Substitutions in a minibinder modelled against YedF

The target was YedF, a bacterial sulfurtransferase-like selenium metabolism protein, used here as a sequence that may represent one domain: MGEQPAPSCQAPAAGPRVVAMVASDRFGEGEEELGRILMRAFIKTLKDVDPRPGKVIFANAGVRLTTEGSDLIDDIRALESGGVEIISCGTCLDYYRLLDKLQVGVASNMYEIASTLVQADRIVRP

The starting design was a 66-residue minibinder: NEEERMIKAEMKPYVNKYLDQGLSPSEVLAELRRRLKAMGVKDFGEILRFAWHYINAAAEARRAAQ

Computed backbone of the complex, before any changes:
């Protein structure tokens, strides 16, 4: 007796709103070189996980990843091309004088970023 | 410089127009960046910093009035 078949695959069931909050250019804390290696691996892997984050927010030192000089621009563009919304903290970009150097995604303010985070079903913070 | 000053002054009506149309601050900034590129403006970082502060102040004022 299977009373619990999943909703049909034809229903546009919204999955959880997963937001990745990338608040550093390094994954976790520890050796700087390893943290950068791990962050590169994390970003490259996001396209393959399920559920995939619908939004990735870059803040603090993380805005260095979405601006000129980052070796992750192509990887982040691939996420954006696949439908992931890429958001960078505008205050952070302003602090580093990088507002005109943003290469992928959009700049957003803290009101919009905080609103996104409080509405998220799941927040991933590497 | 004089070009920078003129652009900053001329942007304000566009910012207010876009916010009144319902664009978010991020959408307004993206549109201004696109226009600066289309105009061929070089080194528009300070213009964008000015615009960012103006956009957010104007957006905050609109939220406070509701």
């Amino acid at each position: 007796m299977g009373e619990q078949p999943a909703p049909s695959c034809q229903a546009p069931a919204a999955g959880p709103r997963v937001v990745a909050m990338v608040a550093s250019d390094r994954f976790g804390e520890g050796e700087e070189e390893l943290g950068r290696i791990l962050m590169r691996a994390f970003i490259k892997t996001l396209k393959d996980v399920d559920p995939r984050p619908g939004k990735v927010i870059f803040a603090n030192a993380g805005v260095r990843l979405t601006t000129e000089g980052s070796d992750l621009i192509d990887d982040i563009r691939a996420l954006e091309s696949g439908g992931v919304e890429i958001i960078s903290c505008g205050t952070c970009l302003d602090y580093y004088r990088l507002l005109d150097k943003l290469q992928v995604g959009v700049a957003s303010n803290m009101y919009e970023i905080a609103s996104t985070l409080v509405q998220a079903d799941r927040i991933v913070r590497p | 410089n004089e070009e920078e000053r003129m652009i900053k002054a001329e942007m304000k009506p566009y910012v207010n127009k876009y916010l009144d149309q319902g664009l978010s601050p991020s959408e307004v900034l993206a549109e201004l960046r696109r226009r600066l590129k289309a105009m061929g403006v070089k080194d528009f970082g300070e213009i964008l910093r000015f615009a960012w502060h103006y956009i957010n102040a104007a957006a905050e004022a609109r939220r406070a009035a509701q």

The site on the target comprised G90, T91, D94, L99, D100, K101, Y111 and E112 in helices, V106, A107 and S108 in a strand, and R97, L102 and N109 in loops. The binder faced it mainly with its second and third helices. All structures and binding effects described here were computed, and however plausible, none was measured. Each round made one substitution in the working design, the best found up to that point, and was judged against it.

Round 1 tested E46D in the binder's third helix, where the glutamate formed a salt bridge with target R97. Predicted binding was essentially unchanged, and the substitution was not kept. The shorter aspartate made no steady contact with the target, suggesting that this salt bridge contributed little.

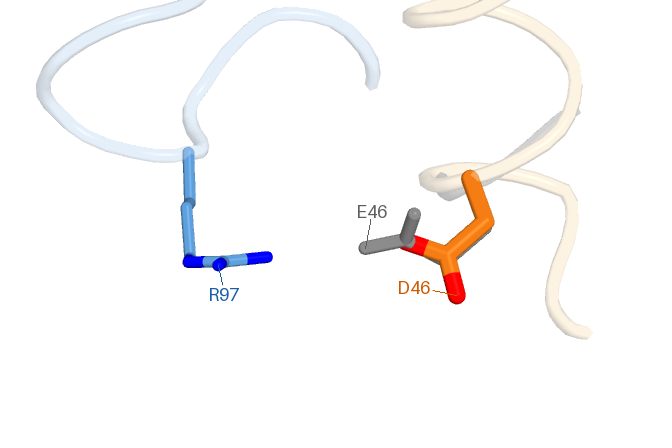
E46D near target R97, with the old side chain in gray, the new one in orange and target residues in blue. In every panel, a dashed line is a polar contact in that particular model; a bond that most other predictions lack is treated as absent in the text.

In round 2, R49F replaced a third-helix arginine that formed a salt bridge with target D94 and lay against target L99 and R97, despite sharing the latter's charge. The substitution was predicted to impair binding, and no reliable pose emerged. Phenylalanine cannot pair with a carboxylate, so losing the D94 bridge probably outweighed any relief of repulsion from R97.

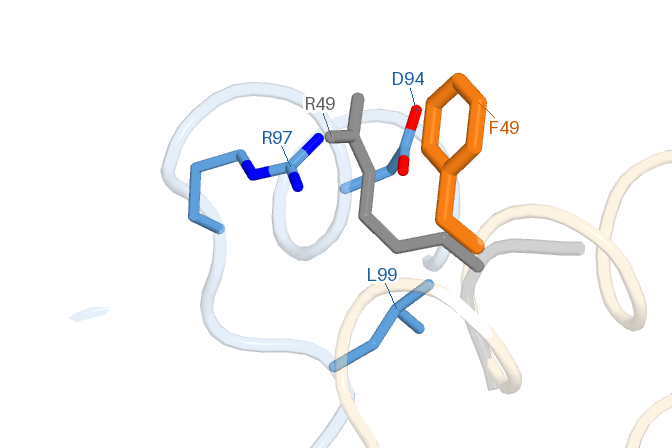
R49F with target D94, R97 and L99.

Round 3 introduced L48A, also in the third helix, at a leucine that rested against target L99 and D100. Predicted binding was reduced. The complex could not be modelled with confidence, but a methyl group was presumably too small to fill the space the leucine had occupied.

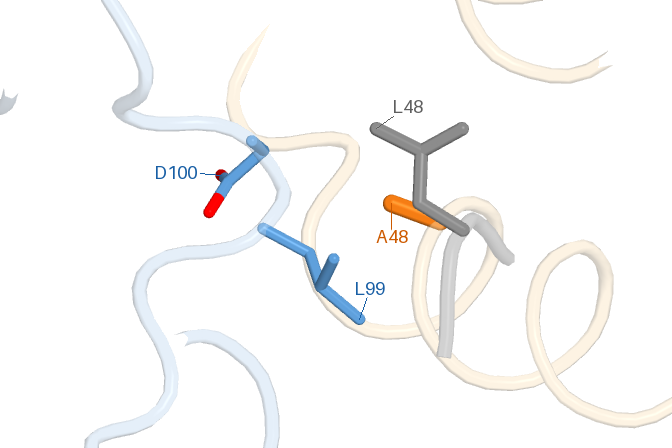
L48A with target L99 and D100.

Round 4 exchanged the same leucine, with its L99 and D100 contacts, for its isomer through L48I. This was predicted to be tolerated but offered no gain, so leucine stayed. Isoleucine still met target L99, though no longer D100, which suggested that aliphatic bulk against L99 was the more important feature.

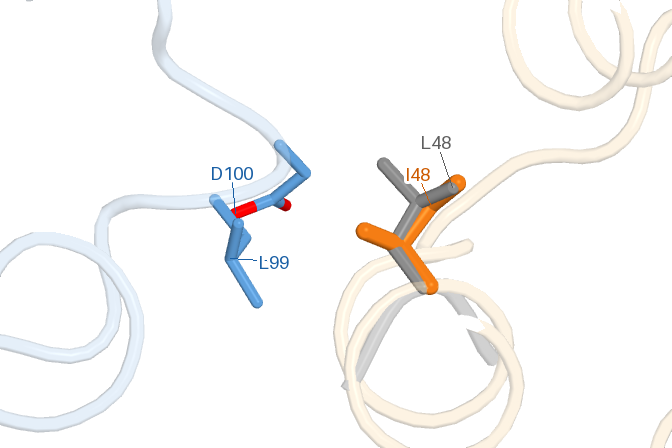
L48I with target L99 and D100.

The substitution in round 5 was N56L, at a third-helix asparagine that touched and hydrogen-bonded to target N109. It was predicted to be damaging, and the binder's placement became uncertain. Leucine is similar in size but has no amide, so the lost hydrogen bond was the likely cause.

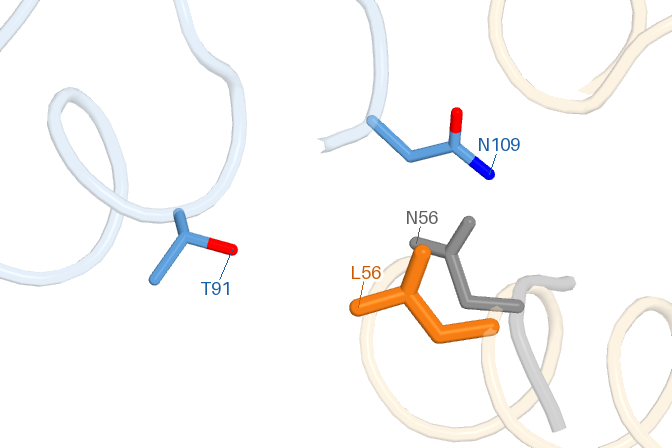
N56L with target T91 and N109.

Round 6 moved to the second helix with S26L, where the serine sat against V106 and S108 of the target's strand. Predicted binding was sharply reduced. No dependable pose was obtained; the helix may have approached the strand too closely here to admit a branched side chain.

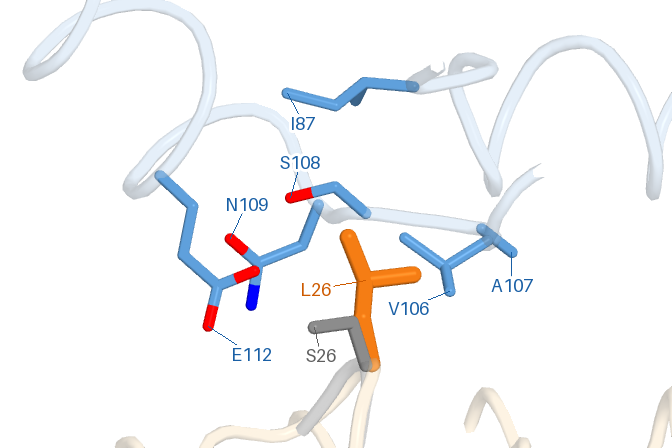
S26L laid onto the earlier design's pose, with target I87, V106, A107, S108, N109 and E112.

In round 7, L48R put a positive charge in place of the leucine lying on target L99 and D100. The change was predicted to impair binding and left the pose unresolved. Although arginine could in principle pair with D100, placing a charged group beside the nonpolar L99 probably cost more than it returned.

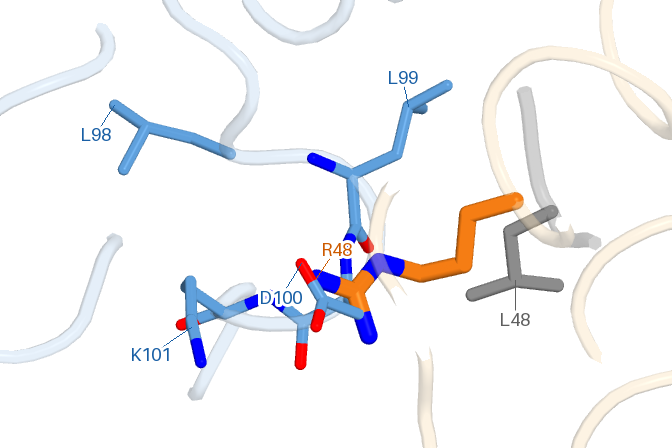
L48R laid onto the earlier design's pose, with target L98, L99, D100 and K101.

Round 8 examined F44M, at a third-helix phenylalanine in contact with target D100. Predicted binding stayed about level, and the substitution was set aside. Methionine only grazed D100, while binder E46 lost its salt bridge to target R97 and binder R49 its contact with target L99. These interactions appeared to be peripheral.

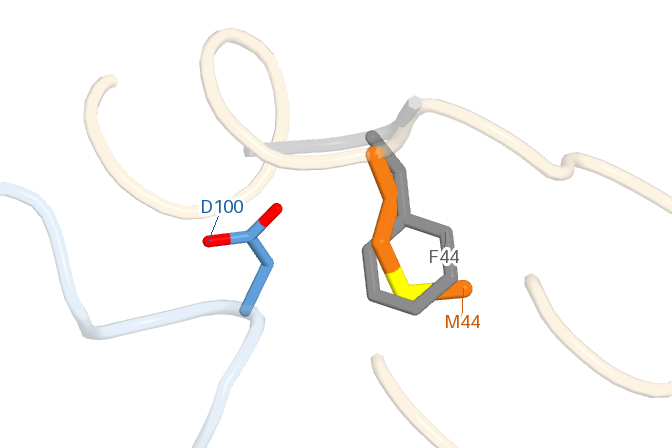
F44M with target D100.

Round 9 tested S26F, placing an aromatic ring where the serine met target V106 and S108. This was predicted to be severely damaging. As with leucine, no credible pose was found, consistent with a shortage of room for nonpolar bulk against the strand.

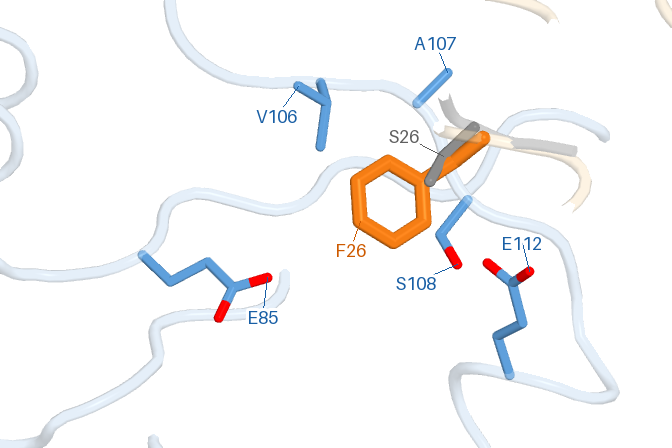
S26F with target E85, V106, A107, S108 and E112.

In round 10, W52Y altered a third-helix tryptophan that spread across target G90, L99, A107, S108 and N109. The substitution was predicted to improve binding greatly, and the variant became the working design. Tyrosine lay against target G90, T91 and N109 and hydrogen-bonded to both the backbone and the side chain of T91. Elsewhere, binder S26 gained a hydrogen bond to target E112, and binder R33 came to rest against target L102. The likely explanation was that the smaller ring preserved aromatic packing while its hydroxyl reached polar partners the tryptophan had left unused.

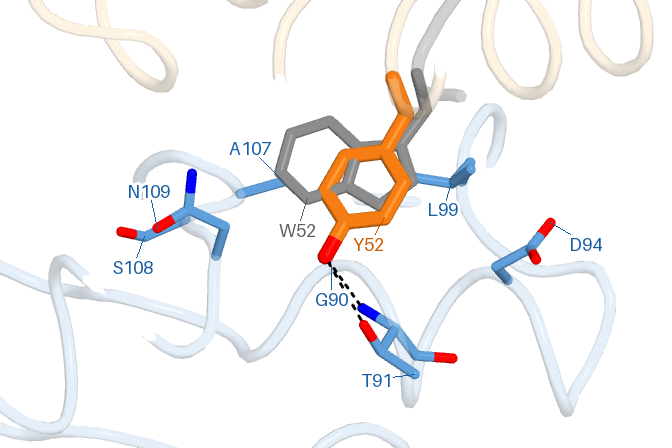
W52Y with target G90, T91, D94, L99, A107, S108 and N109.

Round 11 applied Y52S to this tyrosine, which touched target G90, T91 and N109 and hydrogen-bonded to T91. A large reduction in binding was predicted, with no trustworthy pose. Serine retains a hydroxyl, but without the ring it could probably neither reach T91 nor cover the surrounding surface.

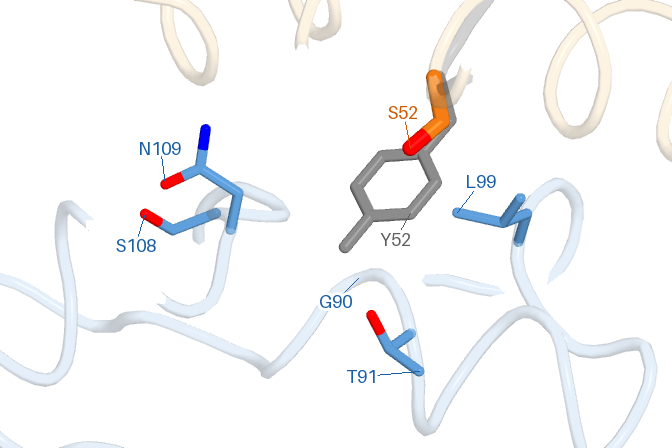
Y52S with target G90, T91, L99, S108 and N109.

Round 12 introduced S26R, at the serine that now hydrogen-bonded to target E112 as well as touching V106 and S108. Predicted binding was reduced. The arginine lay along target V106, S108 and E112, hydrogen-bonded to E112 through its backbone and formed a salt bridge with target E85, but it also approached the like charge of target K55. Binder R33 traded a hydrogen bond with the backbone of target L99 for one with that of L102. The new salt bridge apparently did not offset the repulsion, the added bulk or the loss of the serine hydroxyl.

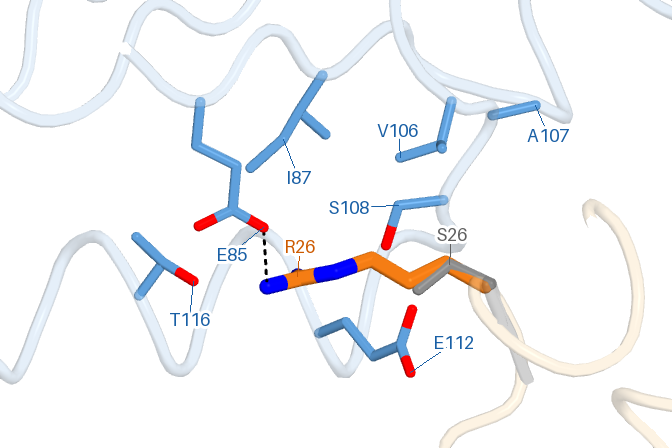
S26R with target E85, I87, V106, A107, S108, E112 and T116.

In round 13, L48K replaced the leucine beside target L99 and D100 with lysine. This was predicted to impair binding severely, and the binder could not be placed reliably. Together with the arginine result, it suggested that the position needed a nonpolar side chain despite the neighbouring aspartate.

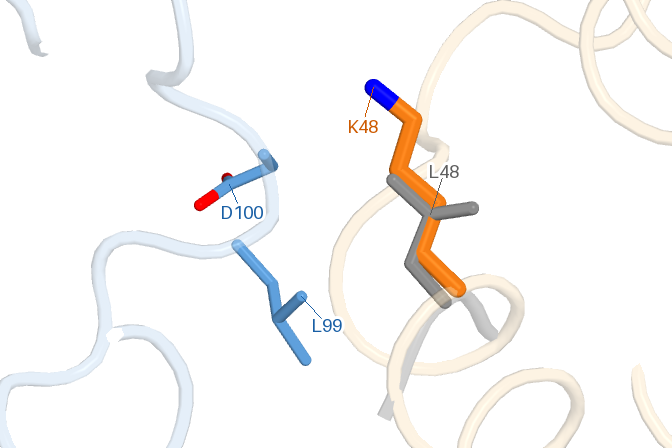
L48K with target L99 and D100.

Round 14 tested S24Y in the loop before the second helix, where the serine only brushed target E112. Predicted binding was about the same, and serine was retained. Tyrosine made equally slight contact with E112, so the added ring probably lay outside the interface.

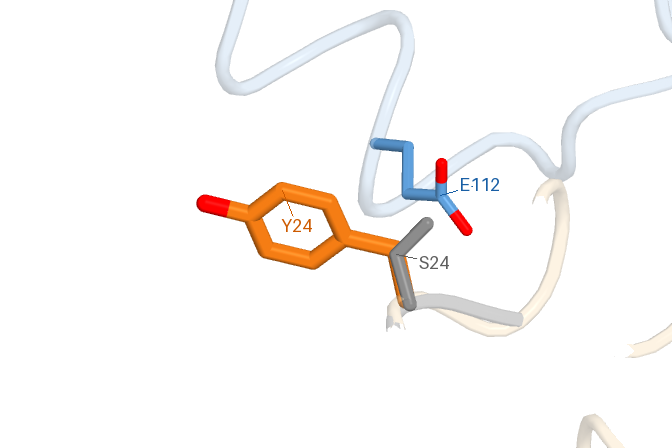
S24Y with target E112.

The substitution in round 15, Y52K, removed the tyrosine that covered target G90 and N109 and hydrogen-bonded to T91. It was predicted to be highly damaging and yielded no convincing pose. Lysine is long and can donate hydrogen bonds, but its flexible, charged chain was presumably a poor substitute for a flat ring.

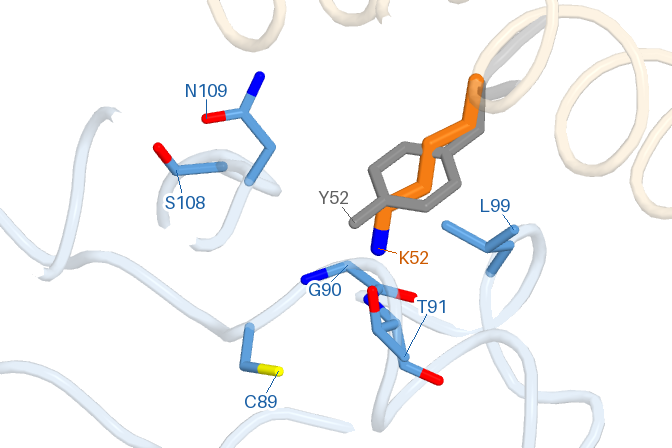
Y52K laid onto the earlier design's pose, with target C89, G90, T91, L99, S108 and N109.

Round 16 made the substitution A30T in the second helix, at an alanine in marginal contact with target V106. It was predicted to be tolerated, without benefit, and was not carried forward. Threonine likewise only skimmed V106, and binder D43 sat near the like charge of target D100. The modest increase in size appeared to add no useful packing.

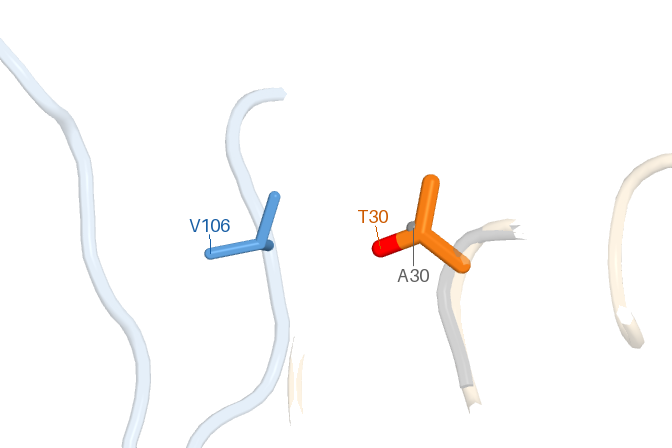
A30T with target V106.

In round 17, L29F changed a second-helix leucine that scarcely reached target L99 and A107. The substitution was predicted to be advantageous and was adopted into the working design. Phenylalanine settled against both residues, and binder R33 gained hydrogen bonds to the backbone of target D100 and L102. The larger ring probably filled a nonpolar gap, which may also have steadied the helix carrying R33.

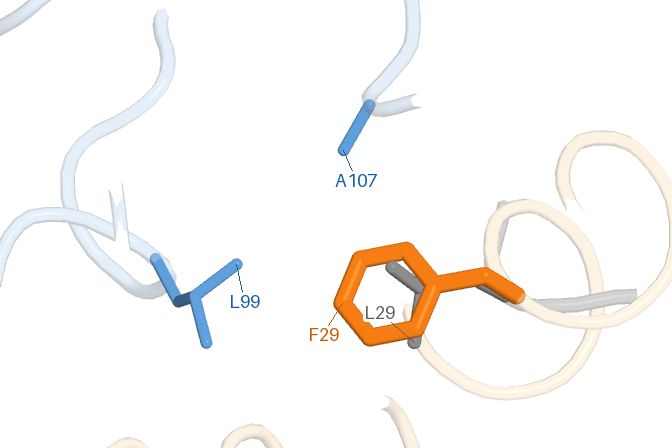
L29F with target L99 and A107.

Round 18 made the same exchange in the third helix, L48F, at the leucine packed against target L99 and D100. Predicted binding fell steeply. The ring kept both contacts, and binder Y52 now touched target L99, but binder R33 lost its hydrogen bond to the D100 backbone and binder F44 lost contact with D100. The ring may have crowded its neighbours, although these changes did not fully explain so large an effect.

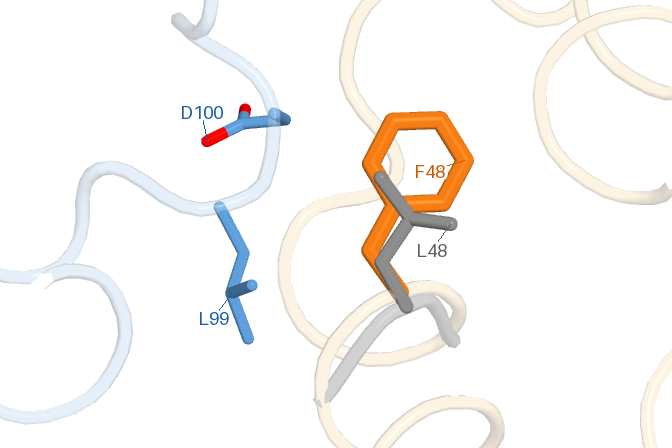
L48F with target L99 and D100.

Round 19 tested P25A near the start of the second helix, where the proline leaned on target E112. Predicted binding was improved, and the substitution was kept. The alanine backbone hydrogen-bonded to E112, and binder Y52 gained contact with target L99. Proline has no amide hydrogen, so its replacement probably freed a donor at the helix's amino end, a favorable place for a carboxylate to dock.

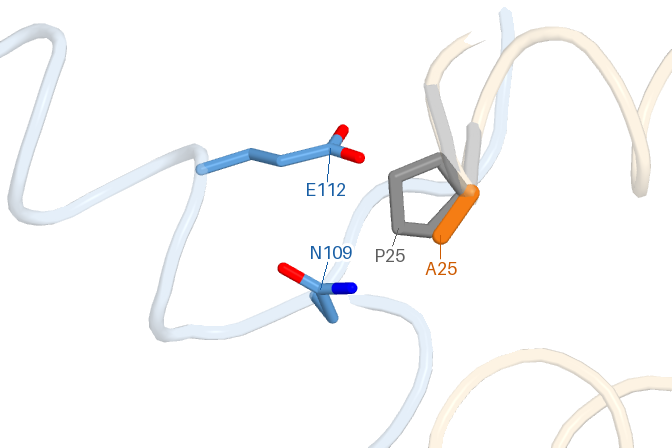
P25A with target N109 and E112.

The best design overall carried W52Y, L29F and P25A. Its interface was modelled with confidence, and its predicted binding far exceeded that of the starting design. Its sequence was: NEEERMIKAEMKPYVNKYLDQGLSASEVFAELRRRLKAMGVKDFGEILRFAYHYINAAAEARRAAQ

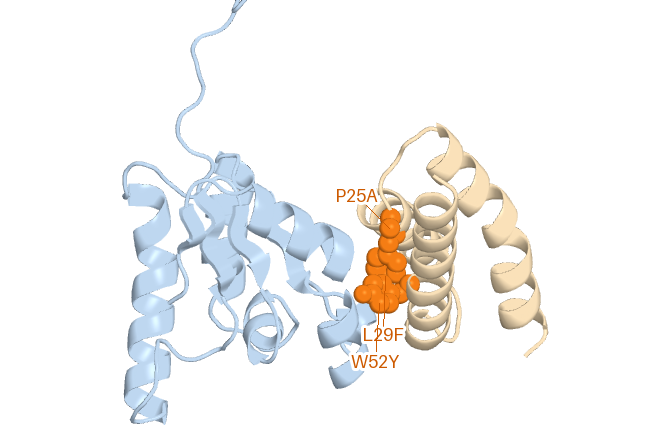
The whole final complex, with the target in pale blue, the binder in pale orange and side chains that differ from the start as orange spheres.

For this target, the predictions favored a nonpolar cluster around target L99, bordered by well-placed hydrogen bonds. At binder position 52 they favored tyrosine, whose ring covered target G90 and whose hydroxyl could engage T91. They favored phenylalanine at 29, against target L99 and A107, and a medium aliphatic residue, leucine or isoleucine, at 48. Target E112 was best served by a free backbone amide at binder position 25 and a small serine at 26. Binder R49 and N56 were worth preserving as partners for target D94 and N109. Binder R33, H53 and R63 also contacted the target, at the L99 to L102 backbone, D94 and Y111 respectively, but their importance was not tested.

The predictions disfavored large side chains at binder position 26, tiny, positively charged or aromatic ones at 48, loss of the ring at 52, and nonpolar replacements at 49 and 56. Positions 24, 30, 44 and 46 each accepted the one substitution tried, with no predicted gain in binding.